# Mutating a nanobody against Vibrio ParA

A tryptophan, set in a helix beside an aspartate, is the landmark of this site on ParA, a chromosome partitioning protein from Vibrio. The site combines helices with a loop of hydrophobic and acidic residues, and the binder is a 122-residue nanobody.

The target sequence, which may be one domain of the protein: MNKSFSVLVGCFLLLGCIPEENENNKIILSEEDRQALESASTTKEQLTYLYQNFEPVLNRDDTLKGVDADENGIRDDIEEFINALMIPENERDFFRQNARYIQTVFDYDYTEGTEIDAEIAYAHAVKYDLVINCLIQLNLDWDDATGSRRMLDALTLNTKLRSQHYASYNKTLDGTAFEILEPTGDDCE

The starting nanobody: QVQLQESGGGLVQPGGSLRLSCAASGFTLFDYAMSWVRQAPGEGREWVSAIQDDGNRKYYADSVKGRFTIARDNVKNTLYLLMDSLKSDDTAVYYCARGRGYIKDLDALDIWGQGTQVTVSS

In silico complex, binder last:
């Protein structure tokens, strides 16, 4: 019944057995992988390496939200990429905050483009200002951090369904003037 | 080589309109927040407008809200500022700049164009 690529399948008389994990569902770093990540000079380089070697881990189901088994607001496959990075934990938490923001864009259907849709889109979009203010608070290298965030966004928006949904969200925001949200020093989650 | 080049300035009467363009080379506009900043004669630089890297979060100084519109064209790698209902107080050199950090912090703008003159006079 259960399928597994790299995990021993065990079954008991009264319980169907599910492999604990499989190779395509988790990033398992070899010694070569760890050395490549440690030698990378930027987070962007680390993400490029992880994508090239672990791209099959990404969820491509015909669902917006994919799988979030521990209900922490981050799609499990995206969290695997974030956790595999060899970066400080505060930088990792910034990427988690951004991933949570992107995941919540899938909570609402913006496709009609009504005035109410635009009000909801605007209220949601303010959460991105918190992501940016957290980045400012951490004083990370801007090019690397923003490029890495955008690479992780691209990994999340990896199907036609997801990309079209995000595009409808963005279209609903078109023409809106935002008020600048001032950084407070408490902008990181 | 990373470069920004403004164009579209000129002389216009009060109430007139202009469209400024800022062509980027050596980098991709949609990777960055982009700003318009102006400097009137004898004055310091004043932040005017910005667009976030997502192309949708647009910001305006109070002095230009409702009159100016920021936009970008990712295919042409060009930033725009559409200026309507121009006033004599809008006379300035207008610069486009690439943003790193807090949008209104001019010290967070790392690449600047040469500027284009806008003169509003009757």
């Amino acid at each position: 019944m259960n399928k597994s690529f790299s995990v021993l399948v065990g079954c008991f008389l009264l319980l169907g057995c599910i492999p604990e994990e499989n190779e395509n569902n988790k990033i398992i770093l070899s010694e070569e992988d760890r050395q490549a990540l440690e030698s990378a000079s930027t987070t962007k380089e680390q993400l490029t390496y992880l994508y090239q070697n672990f791209e099959p881990v990404l969820n491509r189901d015909d669902t917006l939200k994919g799988v979030d088994a521990d209900e922490n607001g981050i799609r499990d496959d995206i969290e695997e990429f974030i956790n595999a990075l060899m970066i400080p934990e505060n930088e990792r938490d910034f990427f988690r905050q951004n991933a949570r923001y992107i995941q919540t864009v899938f909570d609402y259907d913006y496709t009609e483009g009504t005035e109410i849709d635009a009000e909801i889109a605007y209220a949601h979009a303010v959460k991105y200002d918190l992501v940016i203010n957290c980045l400012i608070q951490l004083n990370l290298d801007w090019d690397d951090a923003t490029g890495s965030r955008r690479m992780l966004d691209a990994l999340t928006l990896n199907t036609k369904l997801r990309s079209q949904h995000y595009a409808s969200y963005n279209k609903t925001l078109d023409g809106t003037a935002f008020e600048i949200l001032e950084p407070t020093g408490d902008d990181c989650e | 080589q990373v470069q920004l080049q403004e164009s579209g300035g000129g002389l216009v009467q009060p109430g007139g309109s202009l469209r400024l363009s800022c062509a980027a080379s050596g980098f991709t506009l949609f990777d960055y927040a982009m700003s318009w900043v102006r400097q009137a004669p004898g004055e310091g630089r004043e932040w005017v407008s910005a667009i976030q890297d997502d192309g949708n979060r647009k910001y305006y100084a109070d002095s230009v809200k409702g009159r100016f519109t920021i936009a970008r064209d990712n295919v042409k790698n060009t930033l725009y500022l559409l200026m309507d209902s121009l006033k004599s107080d809008d006379t300035a050199v207008y610069y486009c700049a690439r943003g790193r950090g807090y949008i209104k912090d001019l010290d967070a703008l790392d690449i600047w164009g040469q500027g284009t003159q806008v003169t509003v006079s009757s």

All structures here are modeled, and every verdict on binding is a prediction drawn from them, not a measurement. Each variant is built on the incumbent, the best design so far, and compared with it. Mutations always refer to the binder.

## Arg57Tyr

Arg57Tyr, in CDR2, scores below the starting design. Both side chains rest against target Ala125, Tyr128 and Phe178 and hydrogen-bond to target Tyr101, but only arginine bonds to the Ala125 backbone. The rigid ring may suit this spot less well, and a new hydrogen bond from binder Asp54 to target Tyr166 does not compensate.

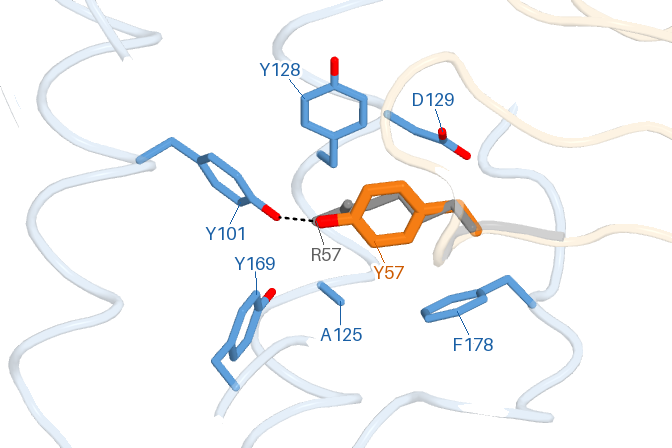
Arg57Tyr, with the old side chain in gray, the new in orange, and target residues including Tyr101, Ala125 and Phe178 in blue. These views use one predicted model apiece and draw its polar contacts as dashes; the text follows the consensus of the predictions, so the two can differ.

## Arg57Tyr/Tyr59Phe

Arg57Tyr/Tyr59Phe is predicted to be very harmful. The model cannot place this nanobody reliably, so its contacts are unknown. It differs from the previous variant only by the hydroxyl of CDR2 Tyr59, which suggests that this group's hydrogen bond to target Asp129 matters.

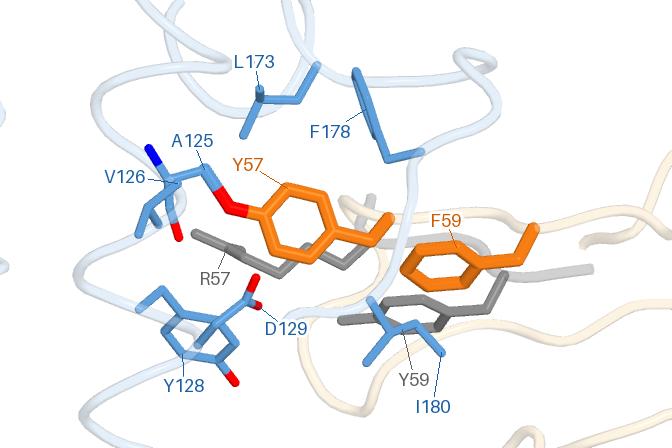
Arg57Tyr/Tyr59Phe near target Tyr128, Asp129 and Phe178.

## Asp31Glu/Arg100Tyr

Asp31Glu/Arg100Tyr, spanning CDR1 and CDR3, scores far below the incumbent. Binder Asp31 and Arg100 form salt bridges with target Arg150 and Asp143, respectively, and both bridges disappear. The tyrosine still touches target Trp142 and the glutamate still contacts Arg150, but the longer acid approaches Asp143, where like charges probably repel.

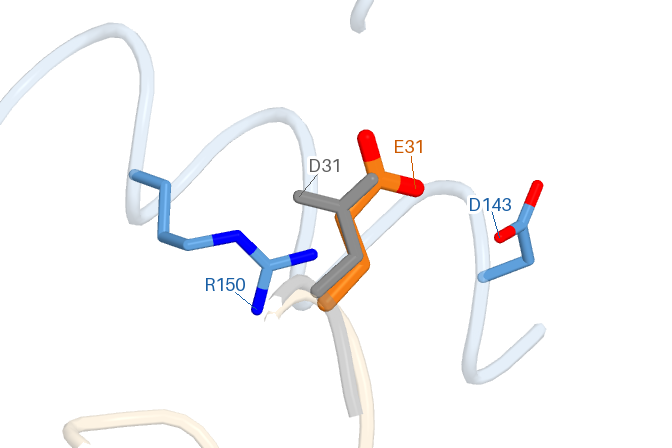
Asp31Glu with target Asp143 and Arg150.

## Asp53Ser/Gly99Gln

Asp53Ser/Gly99Gln is computed to be unfavorable. In CDR2, serine preserves the hydrogen bond to target Tyr128 but lacks the charge to pair with target Arg149, a plausible cost. In CDR3, glutamine only grazes target Trp142, as glycine does. Binder Arg57 also trades its bond to target Tyr101 for a salt bridge with target Asp129.

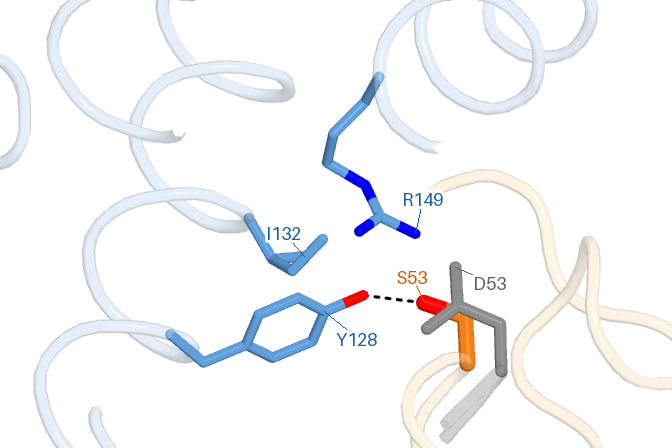
Asp53Ser beside target Tyr128, Ile132 and Arg149.

## Arg57Ile/Tyr59Met

With Arg57Ile/Tyr59Met, the design scores far below the incumbent. These hydrophobic side chains retain much of the packing but cannot supply the hydrogen bonds to target Tyr101, Ala125 and Asp129. Other contacts go too, including that of binder Trp47 with target Ile180. Packing alone seems insufficient for this partly polar patch.

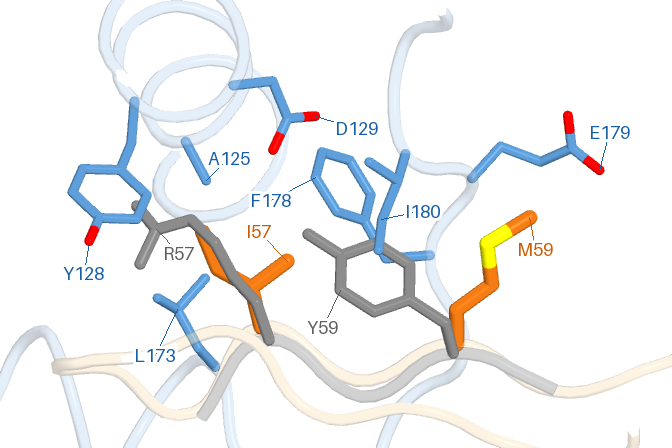
Arg57Ile/Tyr59Met among target Ala125, Asp129, Phe178 and Ile180.

## Tyr102Phe

Tyr102Phe, in CDR3, is predicted to be helpful and becomes the incumbent. The ring stays against Ile180, Glu182 and Pro183 in the target loop while giving up its hydrogen bond to Glu182. Binder Lys104 now forms a salt bridge with that glutamate, so removing the hydroxyl may free the acid for a charged partner. Binder Asp31 also engages target Arg150 more fully.

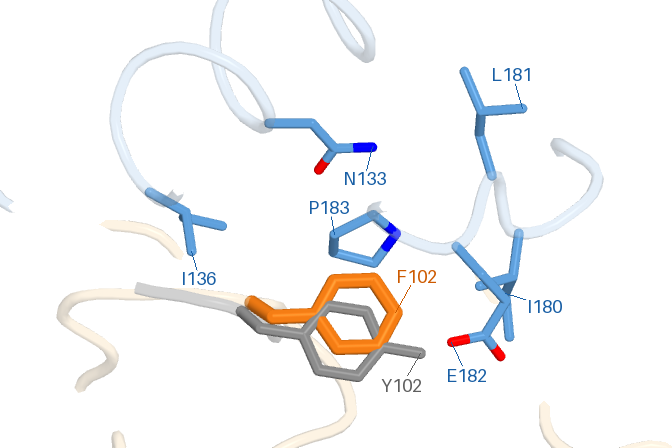
Tyr102Phe against target Ile180, Glu182 and Pro183.

## Asp54Gln/Arg100Lys

Asp54Gln/Arg100Lys scores above the incumbent, and both mutations are carried forward. CDR2 Asp54 has no consistent partner, whereas glutamine leans on target Arg150. Lysine does what arginine does, lying along target Trp142 and pairing with Asp143. Elsewhere, binder Gln52 reaches target Tyr128, and binder Arg57 loses its bond to the target Ala125 backbone. Neither mutation is tested alone, so the credit cannot be divided.

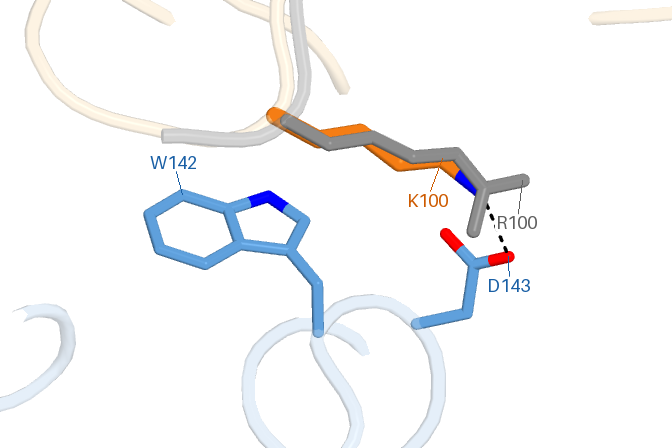
Arg100Lys alongside target Trp142 and Asp143.

## Gln54Asn/Arg57Gln

The CDR2 pair Gln54Asn/Arg57Gln is computed to be favorable and gives the new incumbent. Binder position 54 moves its contact from target Arg150 to Tyr128. Gln57 keeps arginine's packing against target Ala125, Tyr128 and Phe178 and restores the hydrogen bond to the Ala125 backbone. Either change may be responsible, but a positive charge at position 57 appears dispensable.

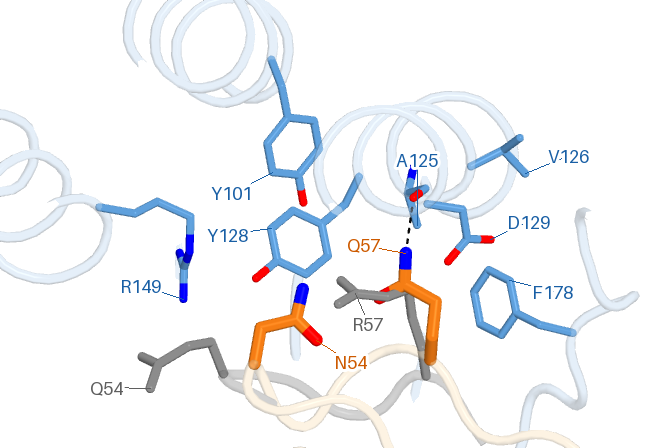
Gln54Asn/Arg57Gln near target Ala125, Tyr128 and Phe178.

## Tyr59Leu/Gly101Met

Tyr59Leu/Gly101Met is predicted to be strongly harmful. Leucine loses the hydrogen bond to target Asp129 and the contact with target Glu179. In CDR3, methionine presses on target Ile136 and Pro183, whereas glycine hardly meets the target at all. The nanobody shifts position, perhaps because it has lost an anchor, gained bulk, or both.

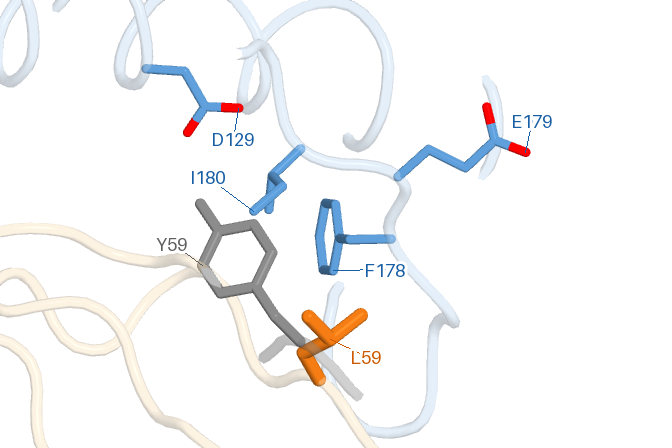
Tyr59Leu with target Asp129, Phe178, Glu179 and Ile180.

## Gln52Met/Lys100Ala

Combining Gln52Met/Lys100Ala gives a variant that scores far below the incumbent. In CDR2, methionine turns a marginal contact into packing against target Tyr128 and Ile132. Alanine still touches target Trp142 but cannot pair with Asp143, and binder Asp31 loses some contact with target Arg150. These losses likely outweigh the added hydrophobic surface.

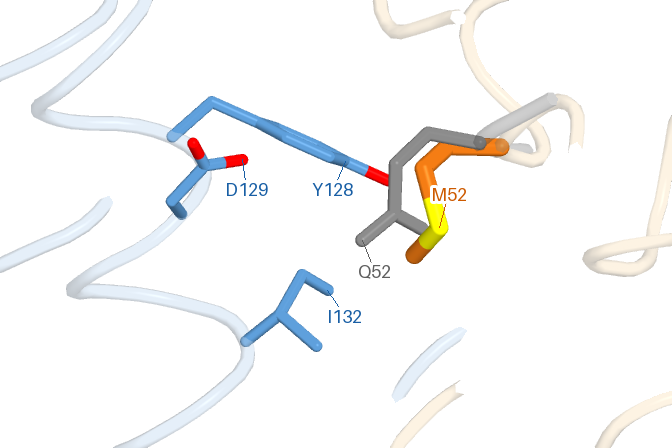
Gln52Met beside target Tyr128, Asp129 and Ile132.

## Tyr59Lys/Gly101Trp

Tyr59Lys/Gly101Trp is computed to be highly unfavorable. Lysine might seem a natural partner for target Asp129, yet it forms no salt bridge to replace tyrosine's hydrogen bond. Tryptophan spreads over target Asp129, Ile132 and Ile136, while binder Lys100 loses its bridge to target Asp143. Opposite charges pair only when geometry allows.

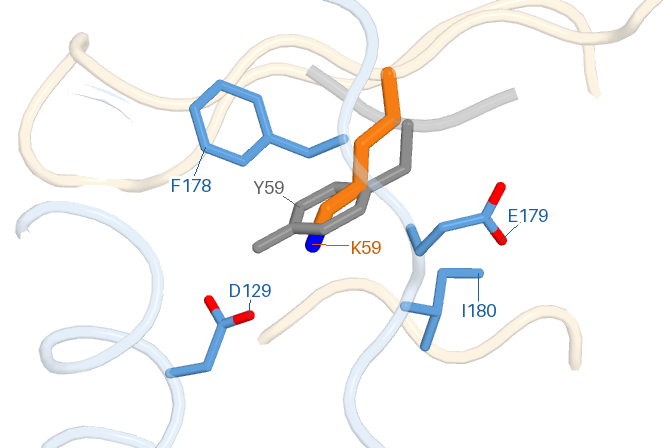
Tyr59Lys near target Asp129, Phe178 and Ile180.

## Gly101Met/Phe102Asp

The adjacent mutations Gly101Met/Phe102Asp are predicted to be very harmful. Methionine gains contacts along the target helix from Asp129 to Ile136. Aspartate, however, abandons phenylalanine's packing on the target loop and puts a negative charge near target Glu182. Repulsion and the missing ring may both contribute, as may the bulk at binder position 101.

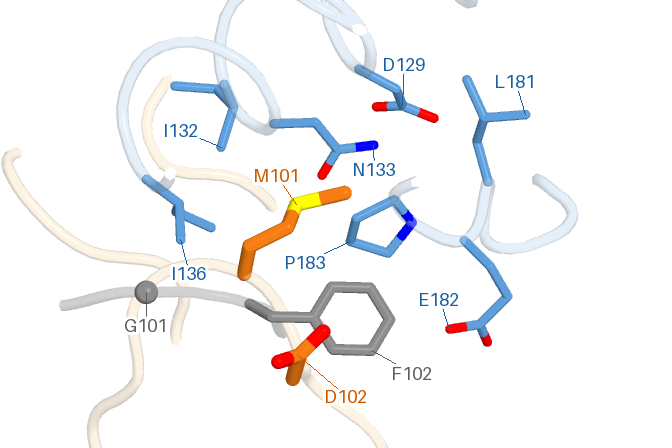
Gly101Met/Phe102Asp among target Ile132, Ile136, Glu182 and Pro183.

## Gln57Asn/Gly101Leu

Gln57Asn/Gly101Leu scores far below the incumbent. The shorter amide still bonds to the target Ala125 backbone and touches Phe178, but no longer packs against Ala125 or Tyr128. Leucine meets target Ile132 and Ile136, while binder Asp31 loosens from target Arg150 and approaches the like-charged Asp143. That approach also occurs in both Gly101Met variants, hinting that bulk here disturbs CDR1.

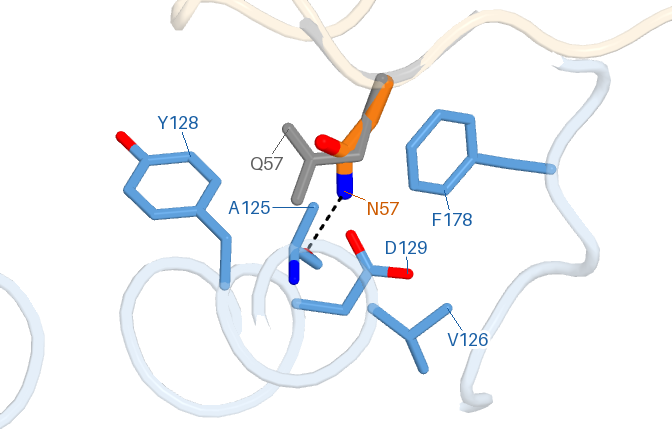
Gln57Asn with target Ala125, Tyr128 and Phe178.

## Gly101Gln

On its own, Gly101Gln is computed to be strongly unfavorable. Glutamine gains packing against target Ile136, but binder Lys100 loses its salt bridge to target Asp143, and binder Asp31 again nears that acid. This variant isolates the position and suggests that glycine's small size or backbone freedom lets the surrounding loops seat properly.

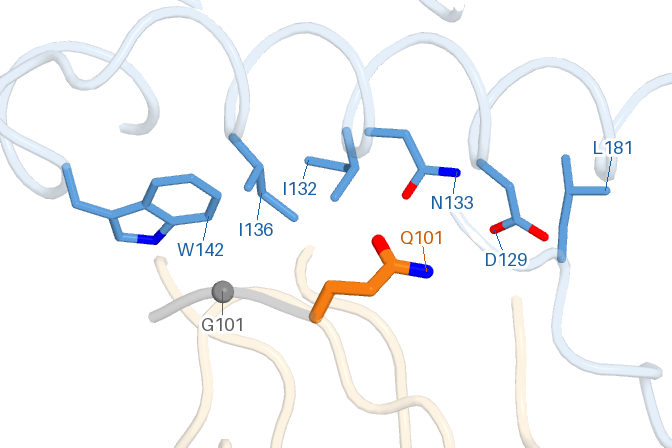
Gly101Gln near target Ile132, Ile136 and Trp142.

## Asp53Val/Lys100Trp

Asp53Val/Lys100Trp is predicted to be severely harmful. Valine contacts target Ile132, Trp142 and Thr146, with a backbone hydrogen bond to Tyr128, and the new tryptophan rests on target Trp142. The salt bridges to target Arg149 and Asp143 are both gone, and hydrophobic contact apparently cannot replace them.

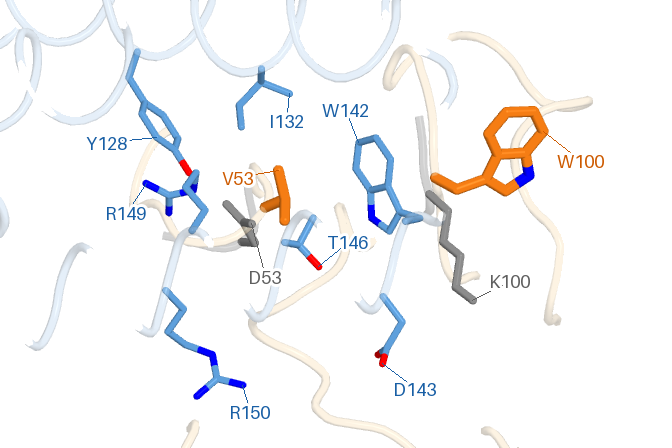
Asp53Val/Lys100Trp among target Tyr128, Trp142, Asp143 and Arg149.

## Tyr32Arg/Gly101Tyr

The variant carrying Tyr32Arg/Gly101Tyr scores far below the incumbent. In CDR1, arginine replaces a hydrogen bond to target Asp143 with a salt bridge, but binder Lys100 loses its own bridge to that residue. The new tyrosine lies against target Ile136 and Trp142, while binder Ile103 leaves target Ile180. The result fits a CDR3 disturbed by losing its glycine, though the arginine may share the blame.

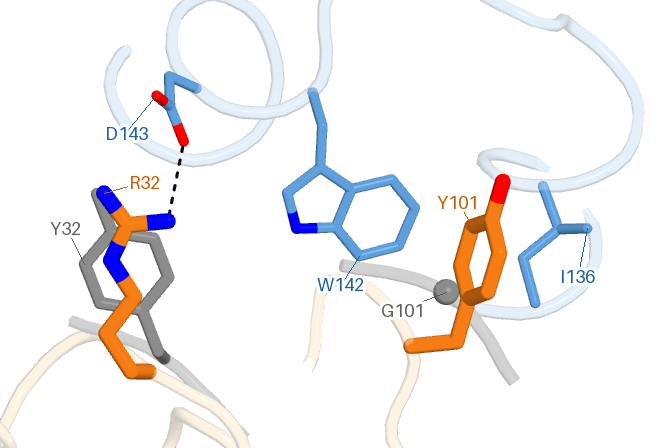
Tyr32Arg/Gly101Tyr beside target Ile136, Trp142 and Asp143.

## Asp54Asn/Arg57Gln/Arg100Lys/Tyr102Phe

The best design overall carries Asp54Asn/Arg57Gln/Arg100Lys/Tyr102Phe. It scores far above the starting nanobody, and its interface is modeled with confidence.

Its sequence: QVQLQESGGGLVQPGGSLRLSCAASGFTLFDYAMSWVRQAPGEGREWVSAIQDNGNQKYYADSVKGRFTIARDNVKNTLYLLMDSLKSDDTAVYYCARGKGFIKDLDALDIWGQGTQVTVSS

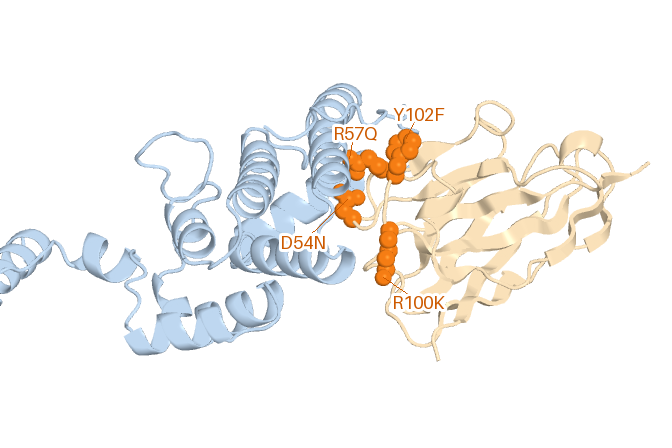
The final complex, with the target pale blue, the binder pale orange and the side chains that differ from the start as orange spheres.

## What this target wants from a binder

Around target Trp142, the predictions favor complementary charges: binder Asp31 for target Arg150, Asp53 for target Arg149, and a long, positive side chain at position 100 that lies along the tryptophan and reaches target Asp143.

In CDR2, they favor tyrosine at position 59, where the ring meets the target loop and the hydroxyl bonds to target Asp129. Position 57 appears to suit a flexible polar side chain long enough to pack against target Ala125 and Tyr128, with glutamine faring best in the company of Asn54. In CDR3, they favor phenylalanine at position 102 against the target loop, with Lys104 paired to target Glu182, and glycine at position 101.

The predictions argue against trading salt bridges or the Tyr59 hydroxyl for hydrophobic contact, and against bringing acids close to target Asp143 or Glu182. They also argue against enlarging binder Gly101: every replacement tried gains local contacts, yet every variant containing one scores far below the incumbent.